# A nanobody against a GYD domain protein from Thiodiazotropha

Target, the GYD domain protein: MSMHITLVNFTDQGIRNVKESPDRYEAFKVLAEQMGLTVMGVYYTVGHYDMVVILEGSDEAATAALLKVGSLGNIRTETMRAYSVEGMRKLVENL

Starting nanobody, numbered sequentially along the chain: QVQLQESGGGLVQPGGSLRLSCAASGFTISPGMMGWFRQAPGKEREFVAASRWKGGITNYADSVKGRFTISTDNAKNTVYLQMNSLNSGDTAVYYCAASILFGDDLRPESLYDYWGQGTQVTVSS

Folding the sequences together gives this model.
Amino acid sequence: MSMHITLVNFTDQGIRNVKESPDRYEAFKVLAEQMGLTVMGVYYTVGHYDMVVILEGSDEAATAALLKVGSLGNIRTETMRAYSVEGMRKLVENL
Amino acid sequence: QVQLQESGGGLVQPGGSLRLSCAASGFTISPGMMGWFRQAPGKEREFVAASRWKGGITNYADSVKGRFTISTDNAKNTVYLQMNSLNSGDTAVYYCAASILFGDDLRPESLYDYWGQGTQVTVSS
């Protein structure tokens, strides 16, 4: 199972209706879990990005879930594949 | 365990009316939106009407505007489609659909994750 760190910006539509964002997230969480993902963390942020979401699951499931929620027009995302310290230890064992 | 059960289909004369119902069960939270699609023999499934569960946003296909009305009963987790002034072009299998998500445009079929078995509506001369 892969870890994903997703950086989120609201679109104009998403920020104009920002009061809906917690409910939009809760709906996303249920969908993601049904697709085999686990939401490891979610935070609203101040600065260049508006949210950070941490997902665990397959690349295909994470991509499909993010495309599906993105098609609603409220967010744009940038996703980074991520490794824990323990995951990195395992990766470097075989170098 | 999510189930959508349609009812209310049948045979009707041109100009007649039918009311379709769809009861939803097994959701861990209420759906974000529910709607109706239809498929005539040999044709692709097409959007008919949908409503957000909360708020006032509804969408209708151009071909049914003014004749069909979608409504919800939140206490019963049920969506209805009142179909008036039916014509032969309305003959199809009607499918109830639901999504956990909600948006401003309810028409894209790909947003709907849950589907009923369908109910036949036949408008015969």
């Amino acid at each position: 199972m892969s870890m994903h760190i997703t950086l989120v910006n609201f679109t104009d539509q998403g920020i104009r209706n920002v009061k809906e964002s917690p409910d939009r997230y809760e709906a996303f969480k249920v969908l993601a879990e049904q697709m085999g993902l686990t939401v490891m963390g979610v935070y609203y942020t101040v600065g260049h990005y508006d949210m950070v979401v941490i997902l665990e699951g397959s690349d295909e499931a994470a991509t499909a879930a993010l495309l599906k929620v993105g098609s609603l027009g409220n967010i744009r995302t940038e996703t980074m594949r991520a490794y824990s310290v323990e995951g990195m230890r395992k990766l470097v064992e075989n170098l | 365990q999510v189930q959508l059960q349609e009812s209310g289909g049948g045979l009707v004369q041109p100009g007649g009316s039918l009311r379709l119902s769809c009861a939803a069960s097994g959701f861990t939270i209420s759906p974000g939106m529910m709607g109706w699609f239809r498929q005539a023999p040999g044709k692709e499934r097409e959007f008919v009407a949908a409503s957000r569960w909360k708020g006032g946003i509804t969408n209708y296909a151009d071909s049914v505007k003014g004749r069909f009305t979608i409504s919800t009963d939140n206490a019963k987790n049920t969506v209805y489609l009142q179909m008036n002034s039916l014509n032969s072009g309305d003959t199809a299998v009607y499918y109830c659909a639901a999504s956990i998500l909600f948006g401003d445009d309810l028409r894209p079929e790909s947003l709907y994750d849950y589907w009923g078995q369908g109910t036949q509506v036949t408008v015969s001369s």

All structures and binding changes here are computed predictions, not observations.

## CDR3 against the target's helices

The first candidate was Tyr114→Arg in the binder's CDR3, where the tyrosine hydrogen-bonded to target Gln34. Set against the starting design, it was predicted to be an equivalent binder and was not kept. Arginine only grazed Gln34, and binder Asp113 lost its salt bridge to target Lys68. A new hydrogen bond from binder Asp104 to target Asn17 may have compensated.

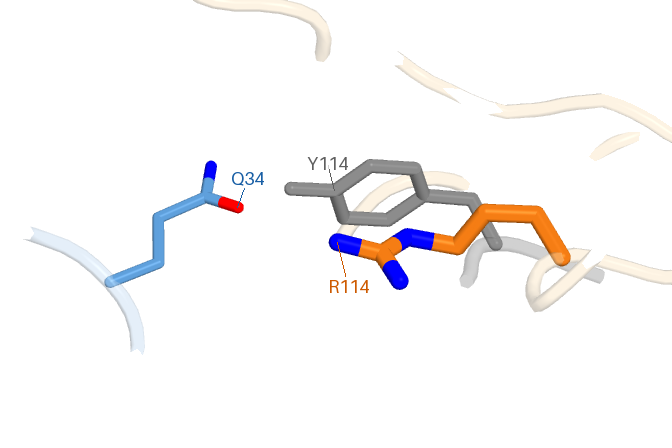
Tyr114→Arg beside target Gln34, with the old side chain gray, the new one orange and target residues blue. In every panel, a dashed line is a polar contact in that particular model; the text follows the consensus of the predictions, so the two can differ.

Leu101→Glu replaced a CDR3 leucine nestled among target Ala27, Leu31, Lys68 and Leu72. In silico, affinity declined relative to the starting design. The variant could not be placed reliably, but burying a carboxylate in this largely nonpolar patch would probably be costly, even with a lysine nearby.

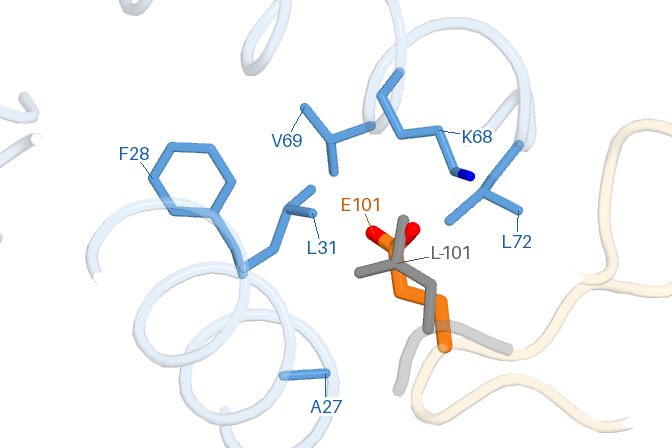
Leu101→Glu with target Ala27, Phe28, Leu31, Lys68, Val69 and Leu72.

Phe102→Leu/Asp113→Glu/Tyr114→Ser altered CDR3 residues that respectively lay against target Glu20, Asp23 and Arg24, paired with Lys68, and hydrogen-bonded to Gln34. Together they left the binder's predicted hold looser. No dependable pose emerged, and the loss could not be assigned to any one replacement.

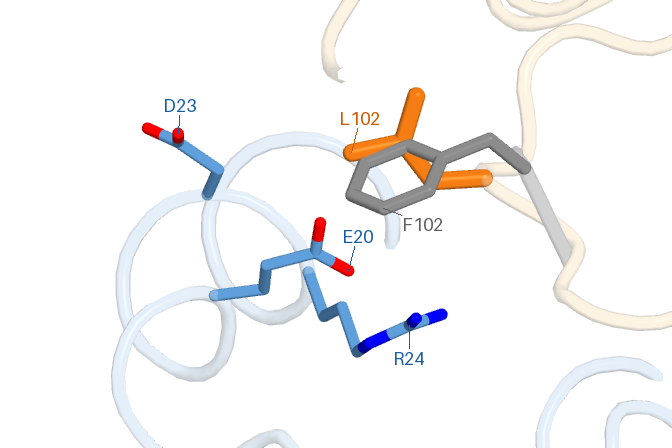
Phe102→Leu with target Glu20, Asp23 and Arg24.

Asp104→Leu changed a CDR3 residue that only brushed target Gln13 and Asn17. The candidate was a comparable predicted hit to the starting design, which stayed in place. Leucine settled against Gln13, but nonpolar contact with this polar patch apparently brought little net benefit.

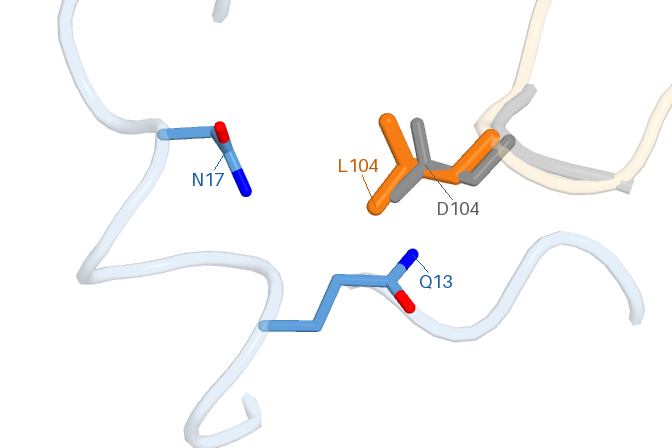
Asp104→Leu with target Gln13 and Asn17.

## Contacts with target Glu20, Leu72 and Val30

Arg52→Tyr, in CDR2, replaced the arginine that formed a salt bridge with target Glu20. The computed effect on binding was unfavorable. The variant's position on the target was uncertain; a likely explanation was that neutral tyrosine could not supply the charge pairing.

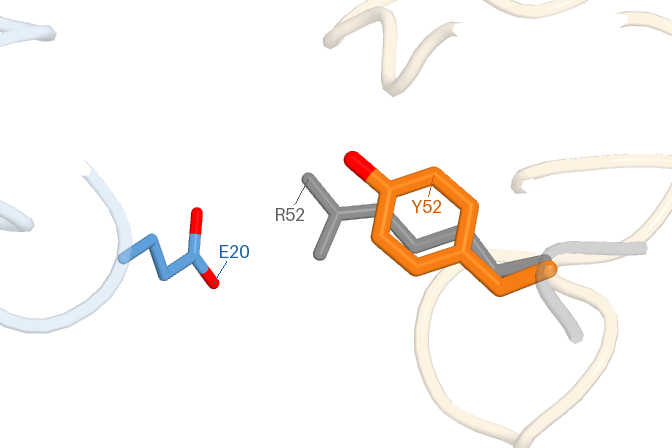
Arg52→Tyr near target Glu20, with the variant laid onto the earlier design's pose.

Leu111→Tyr changed a CDR3 residue resting on target Leu72. Taken on its own, it appeared to favor binding in the prediction, and this became the best design so far. Tyrosine kept the Leu72 contact, while binder Asp104 gained a hydrogen bond to target Asn17. The broader ring may have covered the leucine better or helped seat the loop.

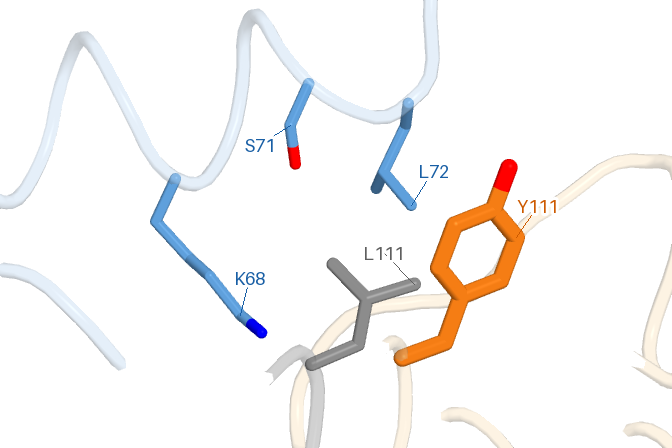
Leu111→Tyr with target Lys68, Ser71 and Leu72.

Ile29→Arg, built on the Tyr111 design, replaced a CDR1 residue touching target Val30. The variant was modelled as an equivalent binder and was set aside. Arginine also lay against Val30, suggesting that the hydrocarbon portion of its side chain could stand in for isoleucine.

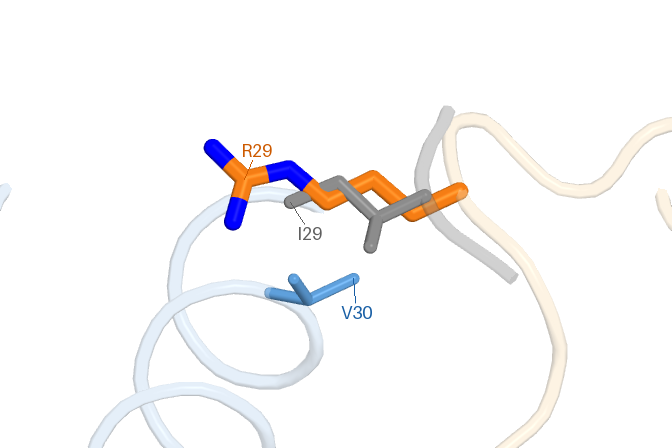
Ile29→Arg beside target Val30.

## The polar patch and neighboring loops

Asp104→Asn came next. In the best design so far, the aspartate touched target Gln13 and hydrogen-bonded to Asn17, but sat close to the like-charged Glu20. Computed affinity improved, and Asn104 was carried forward with Tyr111. Asparagine stayed against Gln13 and hydrogen-bonded to target Gln13, Glu20 and Asn74. The amide probably relieved repulsion while adding a hydrogen-bond donor, something the uncharged leucine side chain tried earlier had lacked.

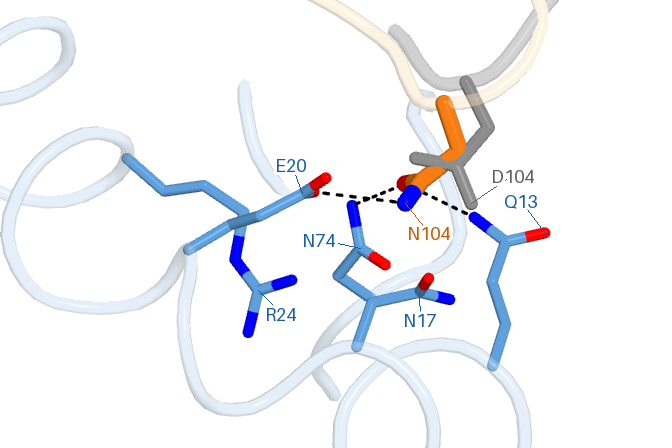
Asp104→Asn with target Gln13, Asn17, Glu20, Arg24 and Asn74.

Ile29→Arg/Lys54→Leu/Gly103→Ser spanned all three CDRs. Ile29 touched target Val30, Lys54 had no persistent partner, and Gly103 skimmed target Leu72. The combination left the predicted hold looser than in the best design so far. Arg29 added a salt bridge to target Glu26 while keeping Val30, Leu54 met Glu20 and Asp23, and Ser103 pressed against Leu72. Binder residues 110 and 111 gained backbone hydrogen bonds to target Lys68. However, binder Asn104 exchanged its links to target Gln13 and Glu20 for one to Asn17, a rearrangement that may have outweighed the additions.

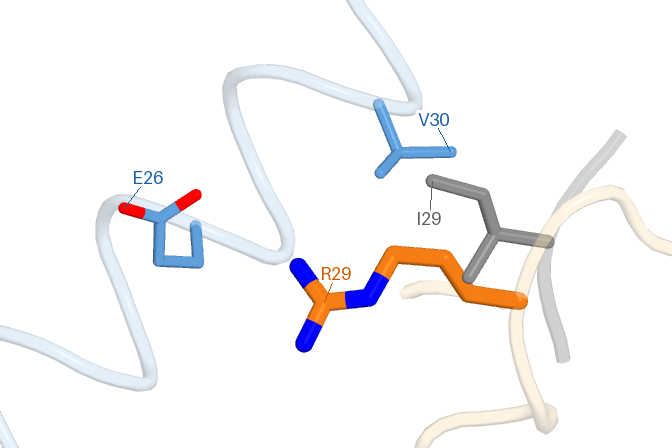
Ile29→Arg with target Glu26 and Val30.

Arg52→His again changed the binder's salt-bridge partner for target Glu20. The candidate was a far weaker predicted hit than the best design so far. Histidine managed a hydrogen bond to Glu20, but the contacts shifted: binder Ile29 and Ile100 met target Ala27 and Phe102 met Glu20, while Ile100 and Leu101 left target Leu31, and Leu101 also left Val69. Together with the tyrosine result, this suggested that arginine's charge and reach helped position the whole binder.

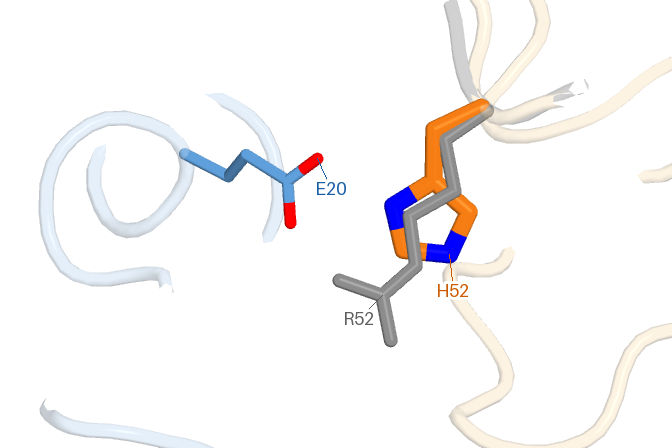
Arg52→His near target Glu20, with the old binder laid onto the new pose.

Asn104→Glu replaced the binder amide that hydrogen-bonded to target Gln13, Glu20 and Asn74. The predicted effect was unfavorable. Glutamate touched target Gln13 and Asn17 and formed a salt bridge with Arg24, but lost the amide's hydrogen bonds and put negative charge back beside Glu20. The new ion pair apparently did not cover those costs.

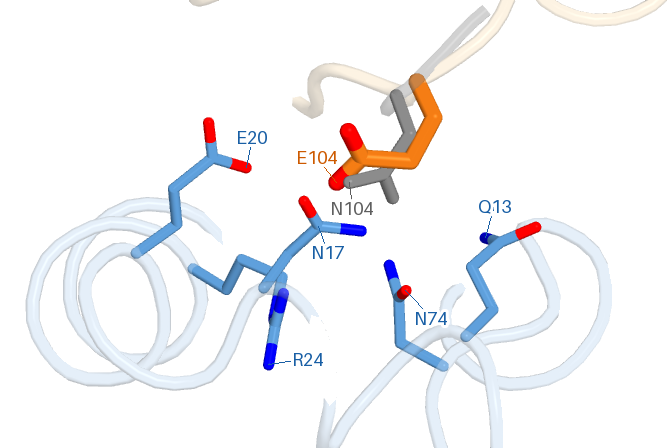
Asn104→Glu with target Gln13, Asn17, Glu20, Arg24 and Asn74.

Lys54→Arg/Asn104→Glu/Tyr111→Leu changed the unengaged CDR2 lysine, the same hydrogen-bonding amide, and the ring lying on target Leu72. Taken together, they appeared to disfavor binding in the prediction. Arg54 paired with target Asp23, but Glu104 again sat near Glu20, and Leu111 scarcely reached Leu72. The single replacements already tried at 104 and 111 made both plausible contributors.

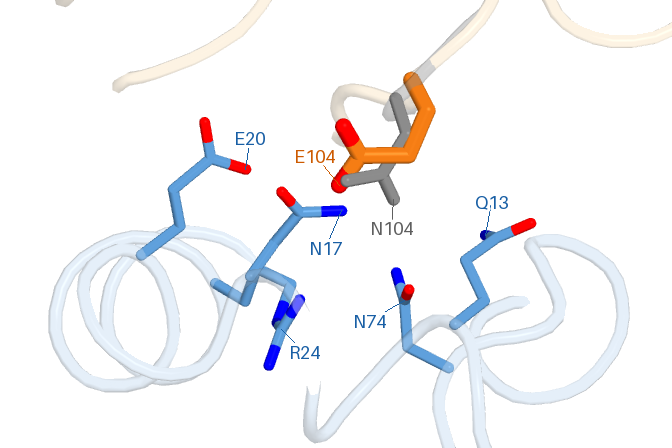
Asn104→Glu with target Gln13, Asn17, Glu20, Arg24 and Asn74.

Ile29→Arg/Trp53→Pro/Lys54→Leu combined the CDR1 position on target Val30 with two CDR2 residues lacking any lasting target contact. Set against the best design so far, the variant was predicted to be a stronger binder, and all three replacements were carried forward. Arg29 kept Val30, Pro53 remained unengaged, and Leu54 lay against target Glu20 and Asp23. Binder Ser110 gained a backbone hydrogen bond to target Lys68. Proline may have shaped CDR2 favorably, but neither its contribution nor that of Leu54 was isolated.

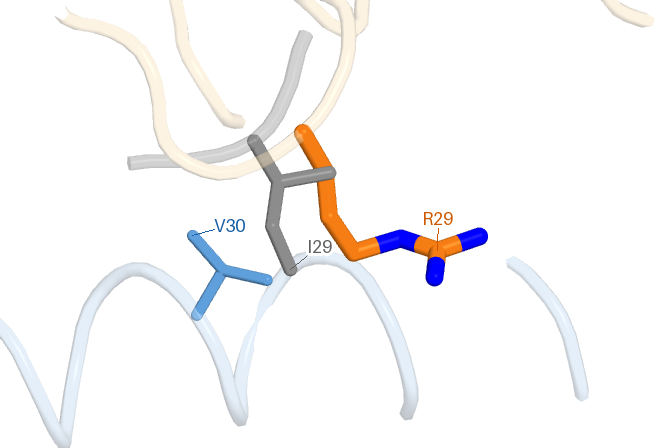
Ile29→Arg beside target Val30.

## Along the CDR3 loop

Gly103→Ser was tried alone, at the binder glycine that lightly touched target Leu72. In silico, affinity declined relative to the best design so far. Serine made fuller contact with Leu72, but neighboring binder Asn104 lost its hydrogen bond to target Asn74. Asn104 had also been disturbed in the earlier Ser103 combination, so glycine probably allowed the loop geometry that this amide needed.

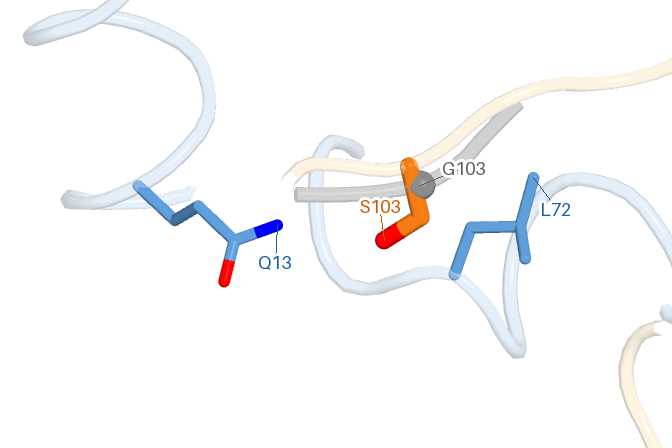
Gly103→Ser with target Gln13 and Leu72.

Ser110→Glu replaced the binder residue whose backbone hydrogen-bonded to target Lys68. It left the modelled hold much looser. Glutamate made only glancing contact with Lys68, with no salt bridge, and the backbone bond disappeared. The larger, charged side chain may have displaced this stretch of loop.

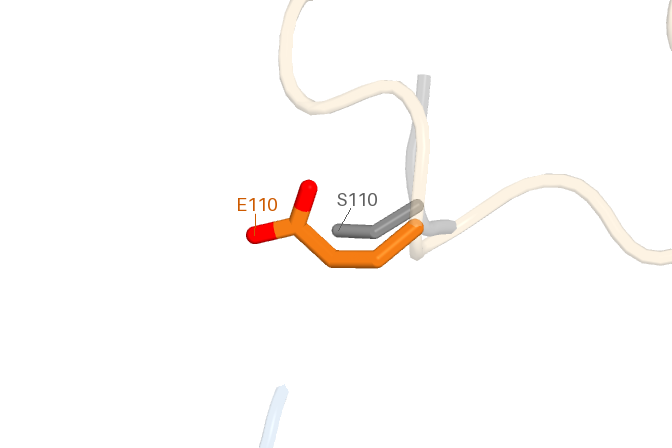
Close-up of Ser110→Glu, with no target residue near enough to be drawn.

Phe102→Thr/Asn104→Ile/Asp113→Ser replaced the binder's ring against target Asp23, Arg24 and Ala27, its amide bonded to Gln13 and Asn74, and its salt-bridge partner for Lys68. This was a far weaker predicted hit than the best design so far. No trustworthy pose was found. Losing aromatic surface, hydrogen bonding and charge pairing at once was a plausible cause, though their shares remained unknown.

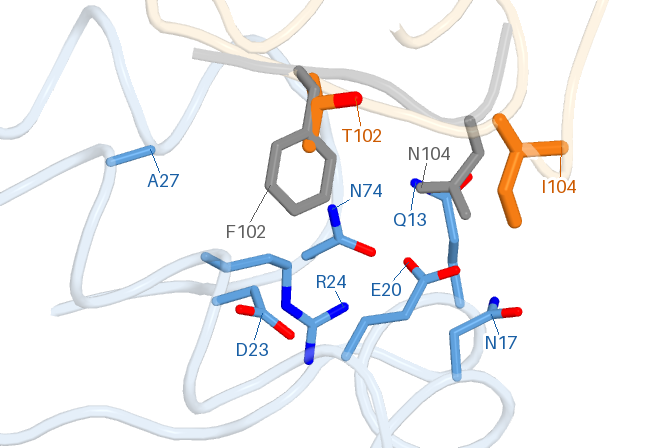
Phe102→Thr/Asn104→Ile laid onto the earlier design's pose, with target Gln13, Asn17, Glu20, Asp23, Arg24, Ala27 and Asn74.

Leu54→Arg/Phe102→Tyr/Tyr111→Leu changed the binder residues lying respectively on target Glu20 and Asp23, on Asp23, Arg24 and Ala27, and on Leu72. The computed effect was strongly unfavorable. Without a reliable pose, contacts could not explain it. Reverting Tyr111 undid an earlier predicted gain, but whether position 102 could accept a hydroxyl was unresolved.

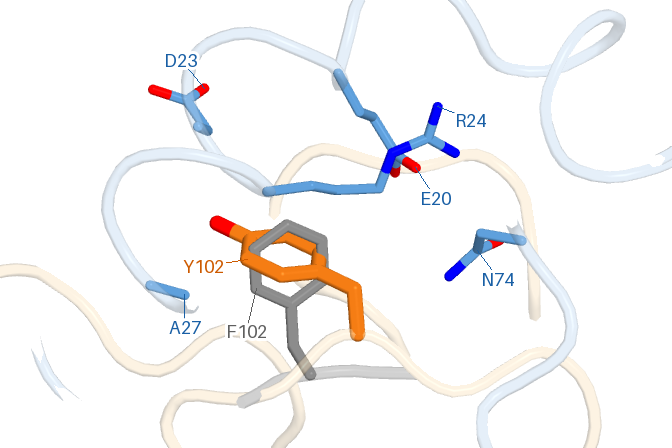
Phe102→Tyr with target Glu20, Asp23, Arg24, Ala27 and Asn74.

Ser99→Ala removed a hydroxyl from a CDR3 residue with no consistent target contact. Taken on its own, it appeared to disfavor binding in the prediction. Alanine did not engage the target either, yet binder Leu54 lost contact with target Glu20 and Asp23. The effect was presumably indirect, perhaps through the arrangement of the binder's loops.

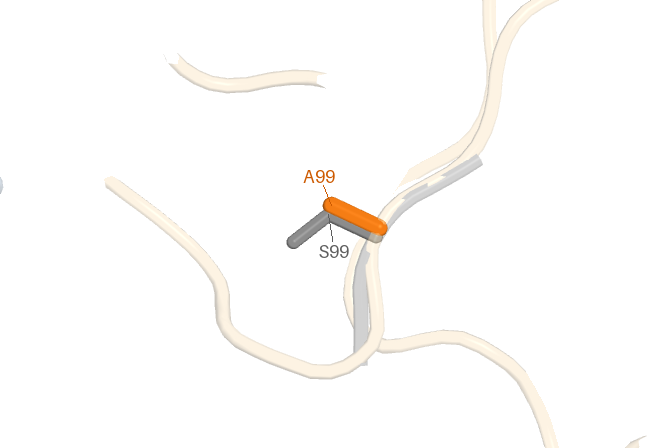
Close-up of Ser99→Ala, with no target residue near enough to be drawn.

Phe102→Ser/Gly103→Tyr/Tyr111→Asn changed the binder's ring on target Asp23, Arg24 and Ala27, along with the glycine and tyrosine beside target Leu72. Set against the best design so far, the variant was predicted to be a much weaker binder. Its placement was unresolved. Removing two aromatic surfaces while crowding the glycine position probably disrupted the fit, though no single cause could be identified.

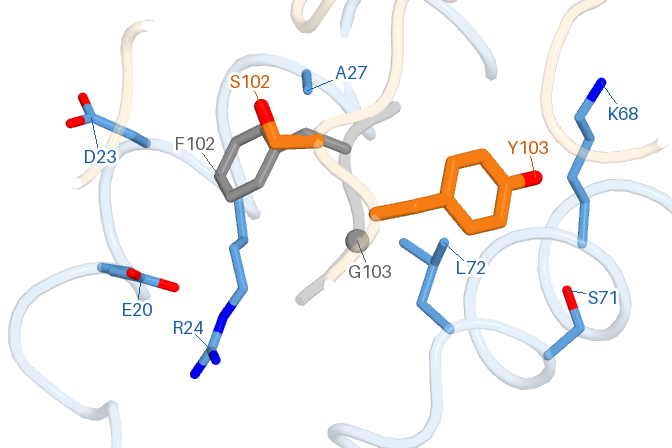
Phe102→Ser/Gly103→Tyr with target Glu20, Asp23, Arg24, Ala27, Lys68, Ser71 and Leu72.

## The resulting interface

The best design overall carried Ile29→Arg/Trp53→Pro/Lys54→Leu/Asp104→Asn/Leu111→Tyr. It was predicted to bind far better than the starting nanobody, with moderate confidence in the modelled interface.

Final sequence: QVQLQESGGGLVQPGGSLRLSCAASGFTRSPGMMGWFRQAPGKEREFVAASRPLGGITNYADSVKGRFTISTDNAKNTVYLQMNSLNSGDTAVYYCAASILFGNDLRPESYYDYWGQGTQVTVSS

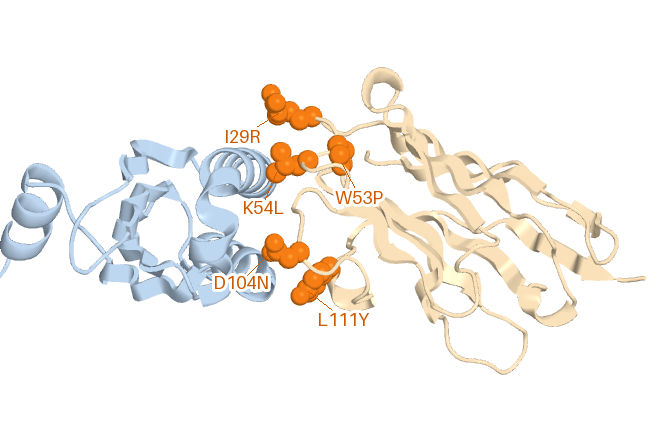
The whole final complex, with the target pale blue, the binder pale orange and side chains that differ from the start as orange spheres.

The predictions favored a nonpolar CDR3 core against the target's helices: binder Ile100 on target Val30 and Leu31, Leu101 among Ala27, Leu31, Lys68, Val69 and Leu72, and Tyr111 on Leu72. Binder Phe102 covered target Asp23, Arg24 and Ala27, although its replacements were only tried in combinations.

Around that core, they favored a long, positive side chain at binder 52 for target Glu20, and a neutral amide at 104 for target Gln13 and Asn74. Target Lys68 was met by the binder's Asp113 and Ser110 backbone. Binder position 29 accepted isoleucine or arginine against target Val30, while Pro53 and Leu54 were supported only as part of a group.

The predictions argued against acidic side chains at binder 101, 104 and 110, against tyrosine or histidine at 52, and against replacing Gly103 or Ser99, which seemed to support other residues' contacts. They favored keeping the core and its polar partners aligned over adding salt bridges at the expense of that arrangement.